Interviewer: The target is a low-complexity protein from Cyanophyceae, possibly a single domain of it: MDAGELLERYAAGERDFREVDLEGAFLGGSNFDGINLRESHLSRIVFTGASLKQANFREADLTNSNLQANLSEANLISCDLTDANLTTAQLTYGGLRAANLTNAQLVSADLSCATLNEAVLREANLTNAILTDAFIGRANLTQANLEGANLANANLTSTILIGANLKGANLSHAIMHGVNATGAIADHADFSQAKLNSANFTNVKLRHAVLRKVQMAWTTMRGADLSDAQLFRSKLYWSNFTSANLSRAVLLDATVDQVNFHNAIFDGTILPEGLDVVNK

The starting minibinder is: MKELEVKVKKDPEKALKKVEKALKEAKKKKEPLKLKVILFDKDGDELLIQEFLNVFDEGYPPPPFFGFISGLDIEENLDVVRRMLKVQEKHQ

Computed backbone of the complex, before any changes:
Amino acid sequence: MDAGELLERYAAGERDFREVDLEGAFLGGSNFDGINLRESHLSRIVFTGASLKQANFREADLTNSNLQANLSEANLISCDLTDANLTTAQLTYGGLRAANLTNAQLVSADLSCATLNEAVLREANLTNAILTDAFIGRANLTQANLEGANLANANLTSTILIGANLKGANLSHAIMHGVNATGAIADHADFSQAKLNSANFTNVKLRHAVLRKVQMAWTTMRGADLSDAQLFRSKLYWSNFTSANLSRAVLLDATVDQVNFHNAIFDGTILPEGLDVVNK
Amino acid sequence: MKELEVKVKKDPEKALKKVEKALKEAKKKKEPLKLKVILFDKDGDELLIQEFLNVFDEGYPPPPFFGFISGLDIEENLDVVRRMLKVQEKHQ
């Protein structure tokens, strides 16, 4: 099937194009709302400027595609989006469960309220992406770039963030229980009121991060760099801060019951009442 | 540890009440609860699977609960489920 045939048949009212081969087709600027392309071979397809609202791409091959398009409410479940260009894509309420987004470009994409559970986003570029209220549980974001991304109220329960770039990201009110953020860079990130109990933040860079009122019980921060971080009224009890750098951090009114501070650095740190770092 | 799986098919309000009841009972008994909520699209495919691991939200937990995610907050969990139901609505 070629682009001309698809355009004619869609215009005639057809919507069922399951298992078609449209590899490399140029379909920019067209309206394909509600099209059913599930299980189709769509590698290198170009949908730049297209409308694909509520389109069904379930299990489609979209590798190396250009999807700078309106994909609001689209079904992308189990798609192969490896190396896809989704820069500025509208993906609000998109279903991307178990999609493969390895190396995908999602710069400034709108993924508000999207479902990315179990999605693979290894090395994806999510710079300045909007992920507010998104569901991202058990996703793999290893070495993804989330610099400046808005993850406010997102649910990242049990998500892998190993080596991810979260510099300047907004994670306020995010649910991050059980995340593995080992070696992530989160300098200047806003975790205000985030919930990250039972998380692994080993060796995370959190310089100048805002962690006000955060819940991080049973969390390891071993070797983390929290210099200049704001931990005002945080709940840290039962956590491991061994060898963490807390230089100039603000821990005023933090709950530190049963926290392990062995070898932590407290140079210029504003301490909660009753914590004596001389005897650590 | 108690486990509950809720598949939300045709009656989202019934599912929400079932989740609320389970969370309230777990909190009252101070029992940990692993809750799994599954949403489906119009074709019957699994749209969203969300797991919650709930423990007591009353401060220092007893030793048997060590390592569980703290912060059993019934209203917060219900707010997450309500947002999930909104996603399901968009895929009907």

Where do they meet?

Designer: On target loops that mix arginines (Arg58, Arg97, Arg138) with aromatics (Tyr93, Phe135, Trp218). The binder offers its third strand, second helix and loops. All structures and changes in binding described here are predictions, not measurements.

Interviewer: What does Tyr60Lys do in the binder?

Designer: It is predicted to be tolerated. This loop tyrosine only grazes target Trp238, and lysine grazes Trp218 instead, so little seems at stake in this pose. The start remains the running best.

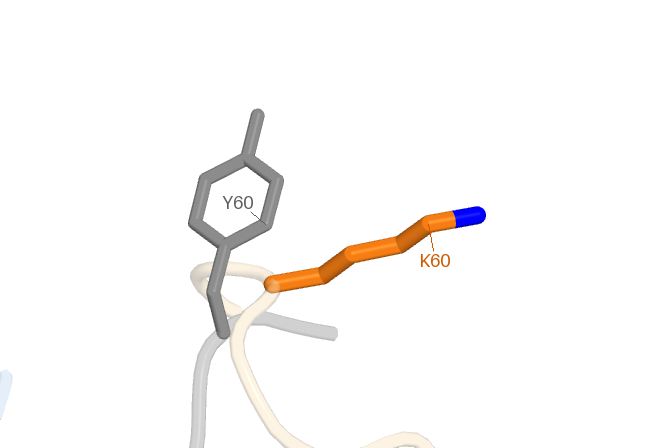
Tyr60Lys, overlaid with the old side chain gray and the new orange; target residues, blue elsewhere, are too distant to draw. Throughout, dashed lines are the polar contacts of just the one model drawn; the text counts only contacts that most of the models share.

Interviewer: And Glu58Lys, in the same loop?

Designer: The predicted effect is positive, making this the running best. Neither side chain touches the target steadily, but binder Tyr60 now meets target Tyr237 and Asp257, and Pro63 meets Trp218. Binder Glu46 loses its salt bridge to Arg97. The charge reversal may help indirectly, by repositioning the loop.

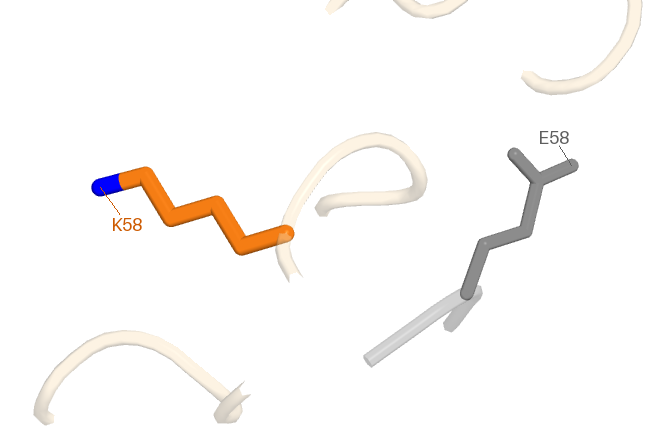
Glu58Lys, overlaid on the new pose, with no target residue in range.

Interviewer: What about Lys90Ala, in the second helix?

Designer: It is predicted to be damaging. Alanine still rests against target Glu73 and Tyr93, but binder Lys86 leaves Tyr93 and Pro63 leaves Trp218. Removing a positive charge near Glu73 might contribute.

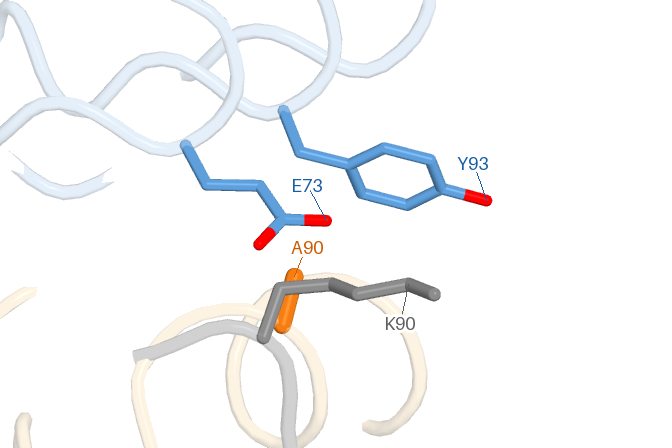
Lys90Ala beside target Glu73 and Tyr93.

Interviewer: How does Leu47Val/Gly59Asp/Gly71Asp fare?

Designer: The predicted effect is strongly negative. On the strand, valine settles against target Ile77, while neither loop aspartate finds a steady partner. The pose shifts, and binder Asp41 and Gln50 lose hydrogen bonds to target Asn75 and Asn155. This variant cannot apportion the blame.

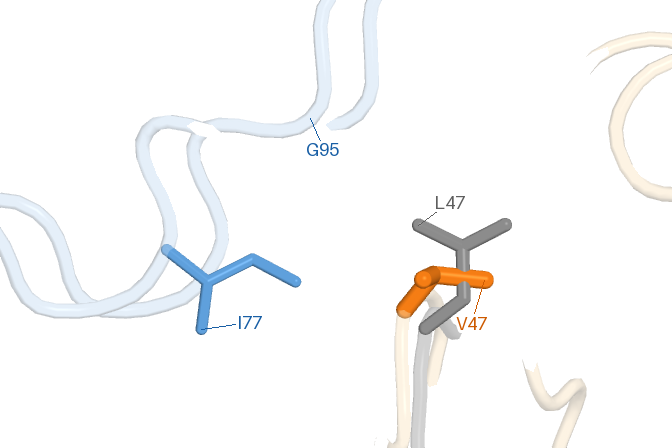
Leu47Val with target Ile77 and Gly95.

Interviewer: And Gly71Asp alone?

Designer: That is predicted to be damaging. Glycine brushes target Lys195 and Gln215, whereas aspartate holds nothing steadily, and binder Tyr60 and Pro63 lose their partners. Perhaps the loop needs glycine's backbone freedom.

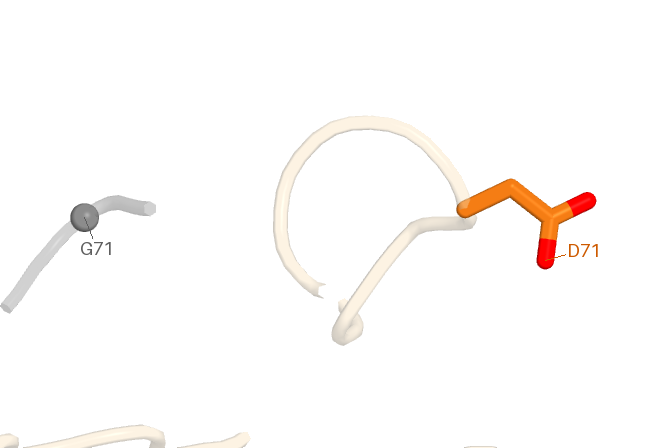
Gly71Asp in overlay, with no target residue near enough to show.

Interviewer: What happens with Leu47Pro/Phe66Trp/Lys90Ala?

Designer: The predicted effect is negative. Proline's backbone hydrogen-bonds to target Thr115, and tryptophan reaches Arg138 as well as Ser158. Binder Lys86 again leaves Tyr93, as with Lys90Ala alone. The added contacts apparently don't compensate.

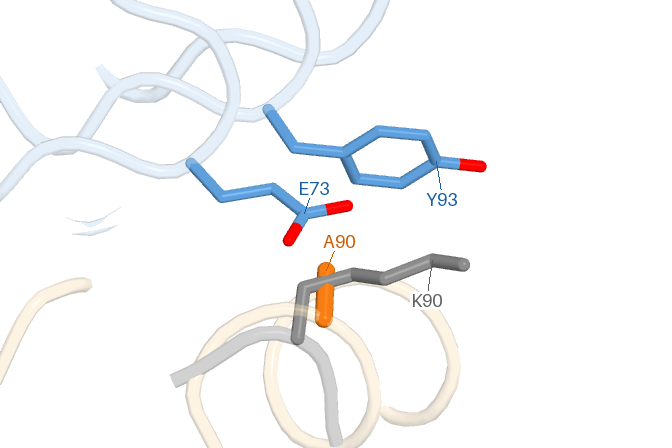
Lys90Ala in this variant, with target Glu73 and Tyr93.

Interviewer: What about Gly59Asp by itself?

Designer: It is predicted to be damaging. Neither residue has a steady target contact, yet neighbouring Tyr60 releases target Tyr237 and Asp257, and Gln50 releases Asn155. An altered loop shape is a plausible cause.

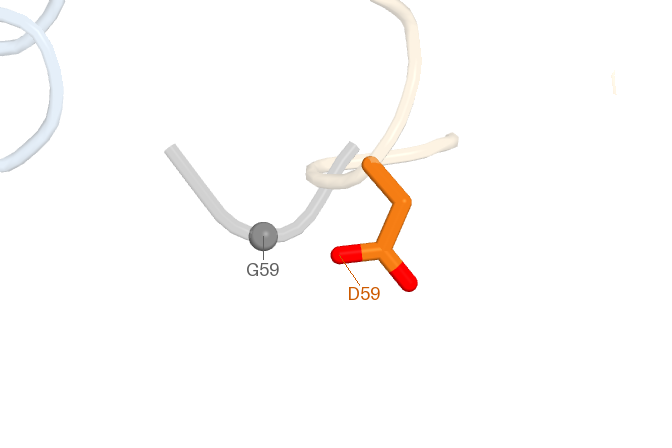
Gly59Asp, superimposed on the new pose, with no target residue nearby.

Interviewer: And Asp45Lys/Leu47Phe/Glu76Gln?

Designer: Together they are predicted to be severely damaging. The binder's loop Asp45 forms salt bridges with target Arg38 and Arg58; lysine instead puts like charge beside Arg58. In the helix, glutamine reduces a salt bridge with target Lys195 to a hydrogen bond, while phenylalanine lies against Ile77. Lost charge pairing is the likely problem, though no substitution is isolated.

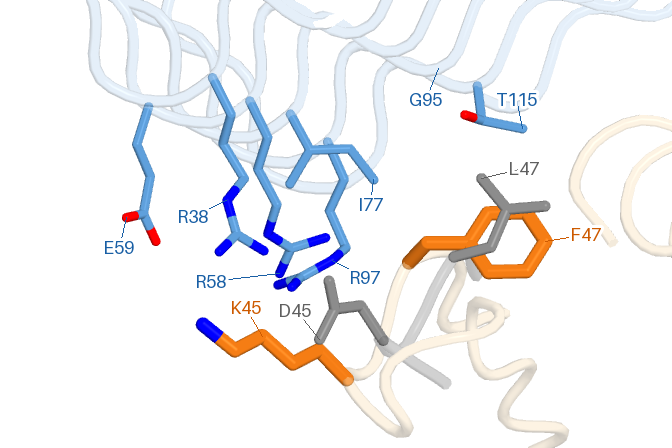
Leu47Phe and Asp45Lys among target Arg38, Arg58, Ile77 and Arg97.

Interviewer: What does Asp41Leu do?

Designer: Its predicted effect is strongly negative. This loop aspartate hydrogen-bonds to target Asn75, which leucine's side chain cannot do. The variant's placement is too uncertain to read contacts from, so that explanation is tentative.

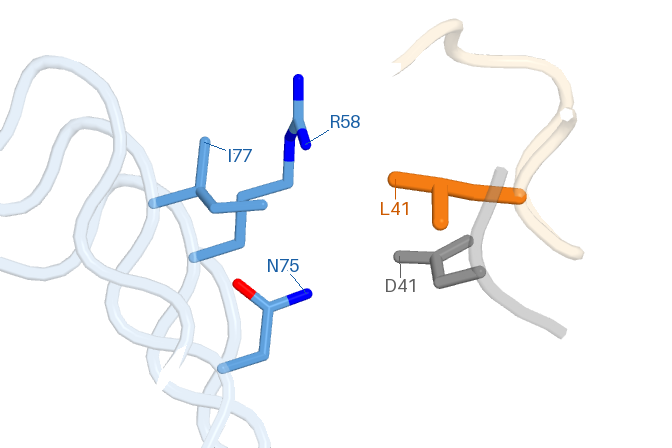
Asp41Leu, laid onto the earlier pose, near target Arg58, Asn75 and Ile77.

Interviewer: How about Gln50Glu/Phe68Leu/Lys90Ala?

Designer: This combination is predicted to be advantageous and becomes the running best. On the strand, glutamate keeps glutamine's hydrogen bond to target Asn155, adds one to Asn117, lies against Phe135 and forms a salt bridge with Arg138. Leu68 only skims Thr157, as phenylalanine did, and Ala90 keeps lysine's neighbours. Since Lys90Ala alone is unfavorable, Glu50 is the likeliest contributor, but it isn't tested separately.

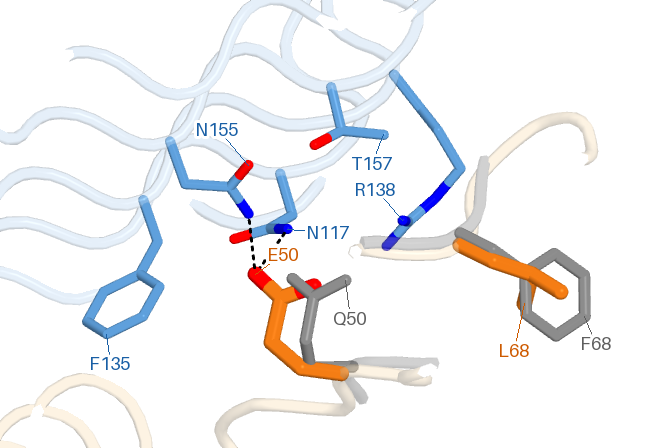
Gln50Glu and Phe68Leu with target Asn117, Phe135, Arg138, Asn155 and Thr157.

Interviewer: What comes of Pro63Glu/Gly71Asp/His91Phe?

Designer: A large negative effect is predicted. Glutamate gives up proline's contact with target Trp218, and binder Pro64 leaves His177 and Asn197, although Asp71 now hydrogen-bonds to Asn197. In the helix, phenylalanine touches target Glu73, Ala74 and Asn75 but lacks histidine's hydrogen bond to the Tyr93 backbone. Any of these substitutions could contribute.

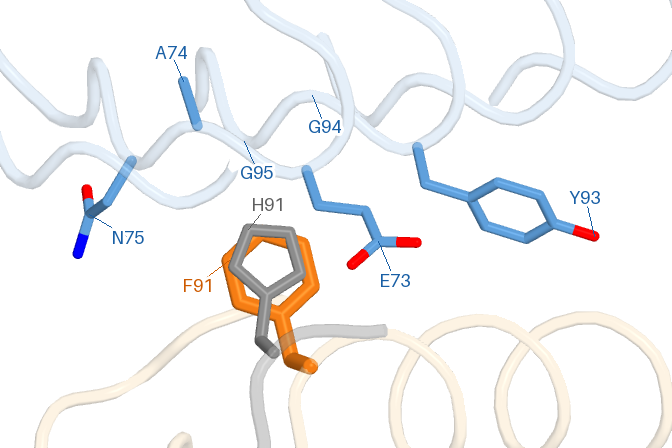
His91Phe near target Glu73, Ala74, Asn75 and Tyr93.

Interviewer: And Ser70Asp?

Designer: It is predicted to be highly damaging. This loop position keeps its backbone hydrogen bond to target His177, and aspartate even presses against that residue. However, binder Tyr60 and Pro63 lose their partners, suggesting that the larger, charged side chain displaces the loop.

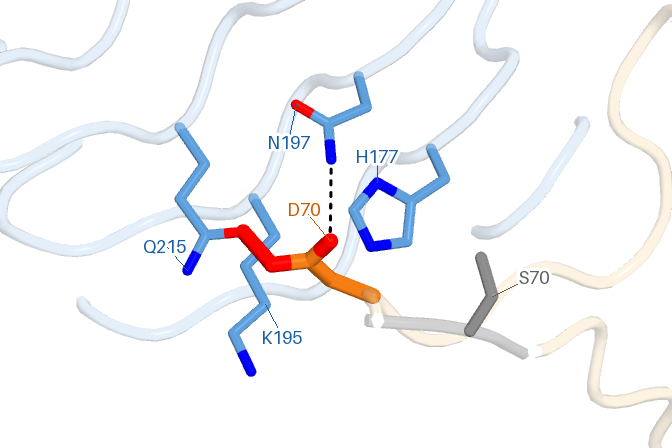
Ser70Asp with target His177, Lys195, Asn197 and Gln215.

Interviewer: What about Leu47Val/Pro63Glu/Ile69Asp?

Designer: The predicted effect is sharply negative. Loop residue Ile69 nestles against target Asn155 and Ile175; aspartate trades that for a backbone hydrogen bond to His177. Glu63 again misses Trp218, Val47 meets Ile77, and binder Glu50 loses its bridge to Arg138. Charges seem poor replacements for these nonpolar contacts, though the individual effects are unresolved.

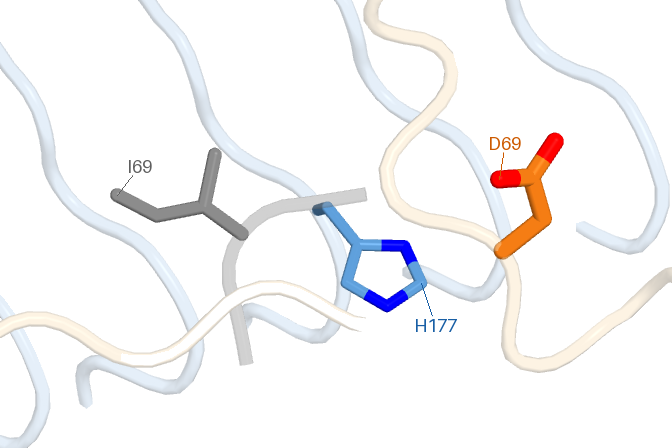
Ile69Asp in overlay, beside target His177.

Interviewer: How does Asp43Tyr/Leu48Tyr/Ile49Tyr do?

Designer: It is predicted to be tolerated, leaving the running best unchanged. Loop residue 43 still just brushes target Asn56. On the strand, Tyr48 keeps leucine's contacts with Thr115 and Phe135, and Tyr49 leans on Arg138, which isoleucine only grazed. There seems to be room for rings, without a net gain.

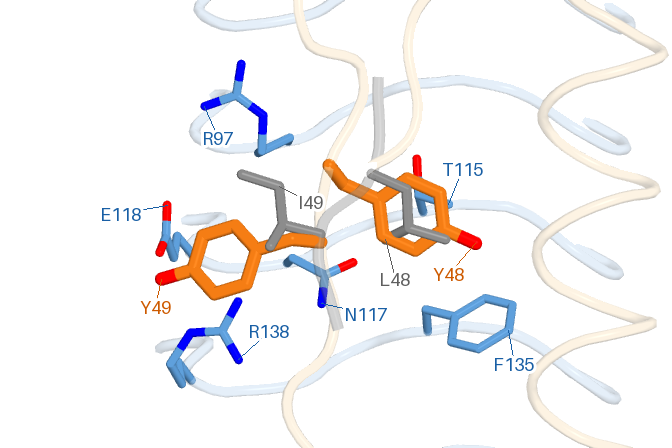
Leu48Tyr and Ile49Tyr near target Thr115, Asn117, Phe135 and Arg138.

Interviewer: And Leu72Glu/Arg83Leu/Met84Gly?

Designer: That variant is predicted to be very damaging. In the loop, glutamate abandons leucine's contacts with target Ile175 and Lys195. In the helix, Leu83 still touches Asp133 and Phe135 but loses arginine's salt bridge to Asp133 and hydrogen bond to the Asn153 backbone. Glycine scarcely reaches Phe135, where methionine lay, and may also weaken the helix. The losses cannot be separated.

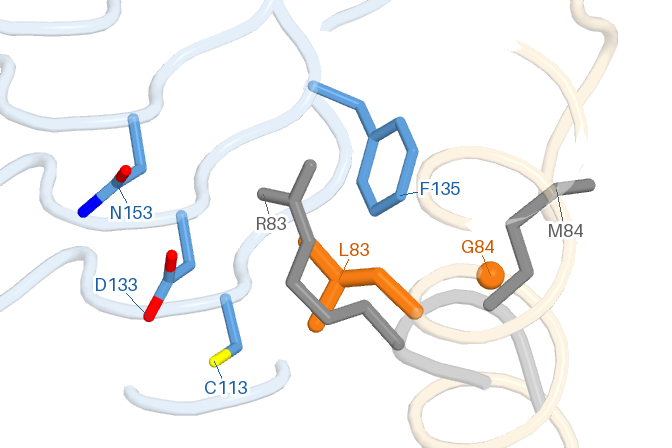
Arg83Leu and Met84Gly with target Cys113, Asp133, Phe135 and Asn153.

Interviewer: Which design is best overall?

Designer: The one carrying Gln50Glu/Glu58Lys/Phe68Leu/Lys90Ala. It is predicted to bind far better than the start, with a confidently modelled interface: MKELEVKVKKDPEKALKKVEKALKEAKKKKEPLKLKVILFDKDGDELLIEEFLNVFDKGYPPPPFFGLISGLDIEENLDVVRRMLKVQEAHQ

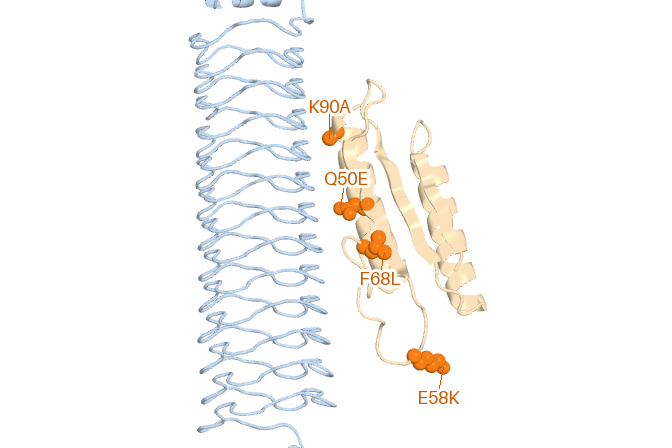
The final complex, target pale blue and binder pale orange, with side chains that differ from the start as orange spheres.

Interviewer: What does this target want from a binder?

Designer: The predictions favor acidic side chains at binder positions 45, 50 and 76, facing target Arg38, Arg138 and Lys195. They also favor Asp41 for Asn75, Arg83 for Asp133, and His91 for the Tyr93 backbone. Target Phe135 is covered by binder Leu48, Met84 and Val87, while nonpolar Ile69 and Leu72 suit Ile175, and Pro63 suits Trp218. Much of this rests on combined substitutions or modelled contacts alone.

In the binder's long loop, the predictions favor lysine over glutamate at 58, glycine at 59 and 71, and serine at 70, with Tyr60 reaching target Tyr237 and Asp257. They argue against aspartate at 59, 70 or 71, positive charge beside target Arg58, and swapping the loop's nonpolar contacts for charges.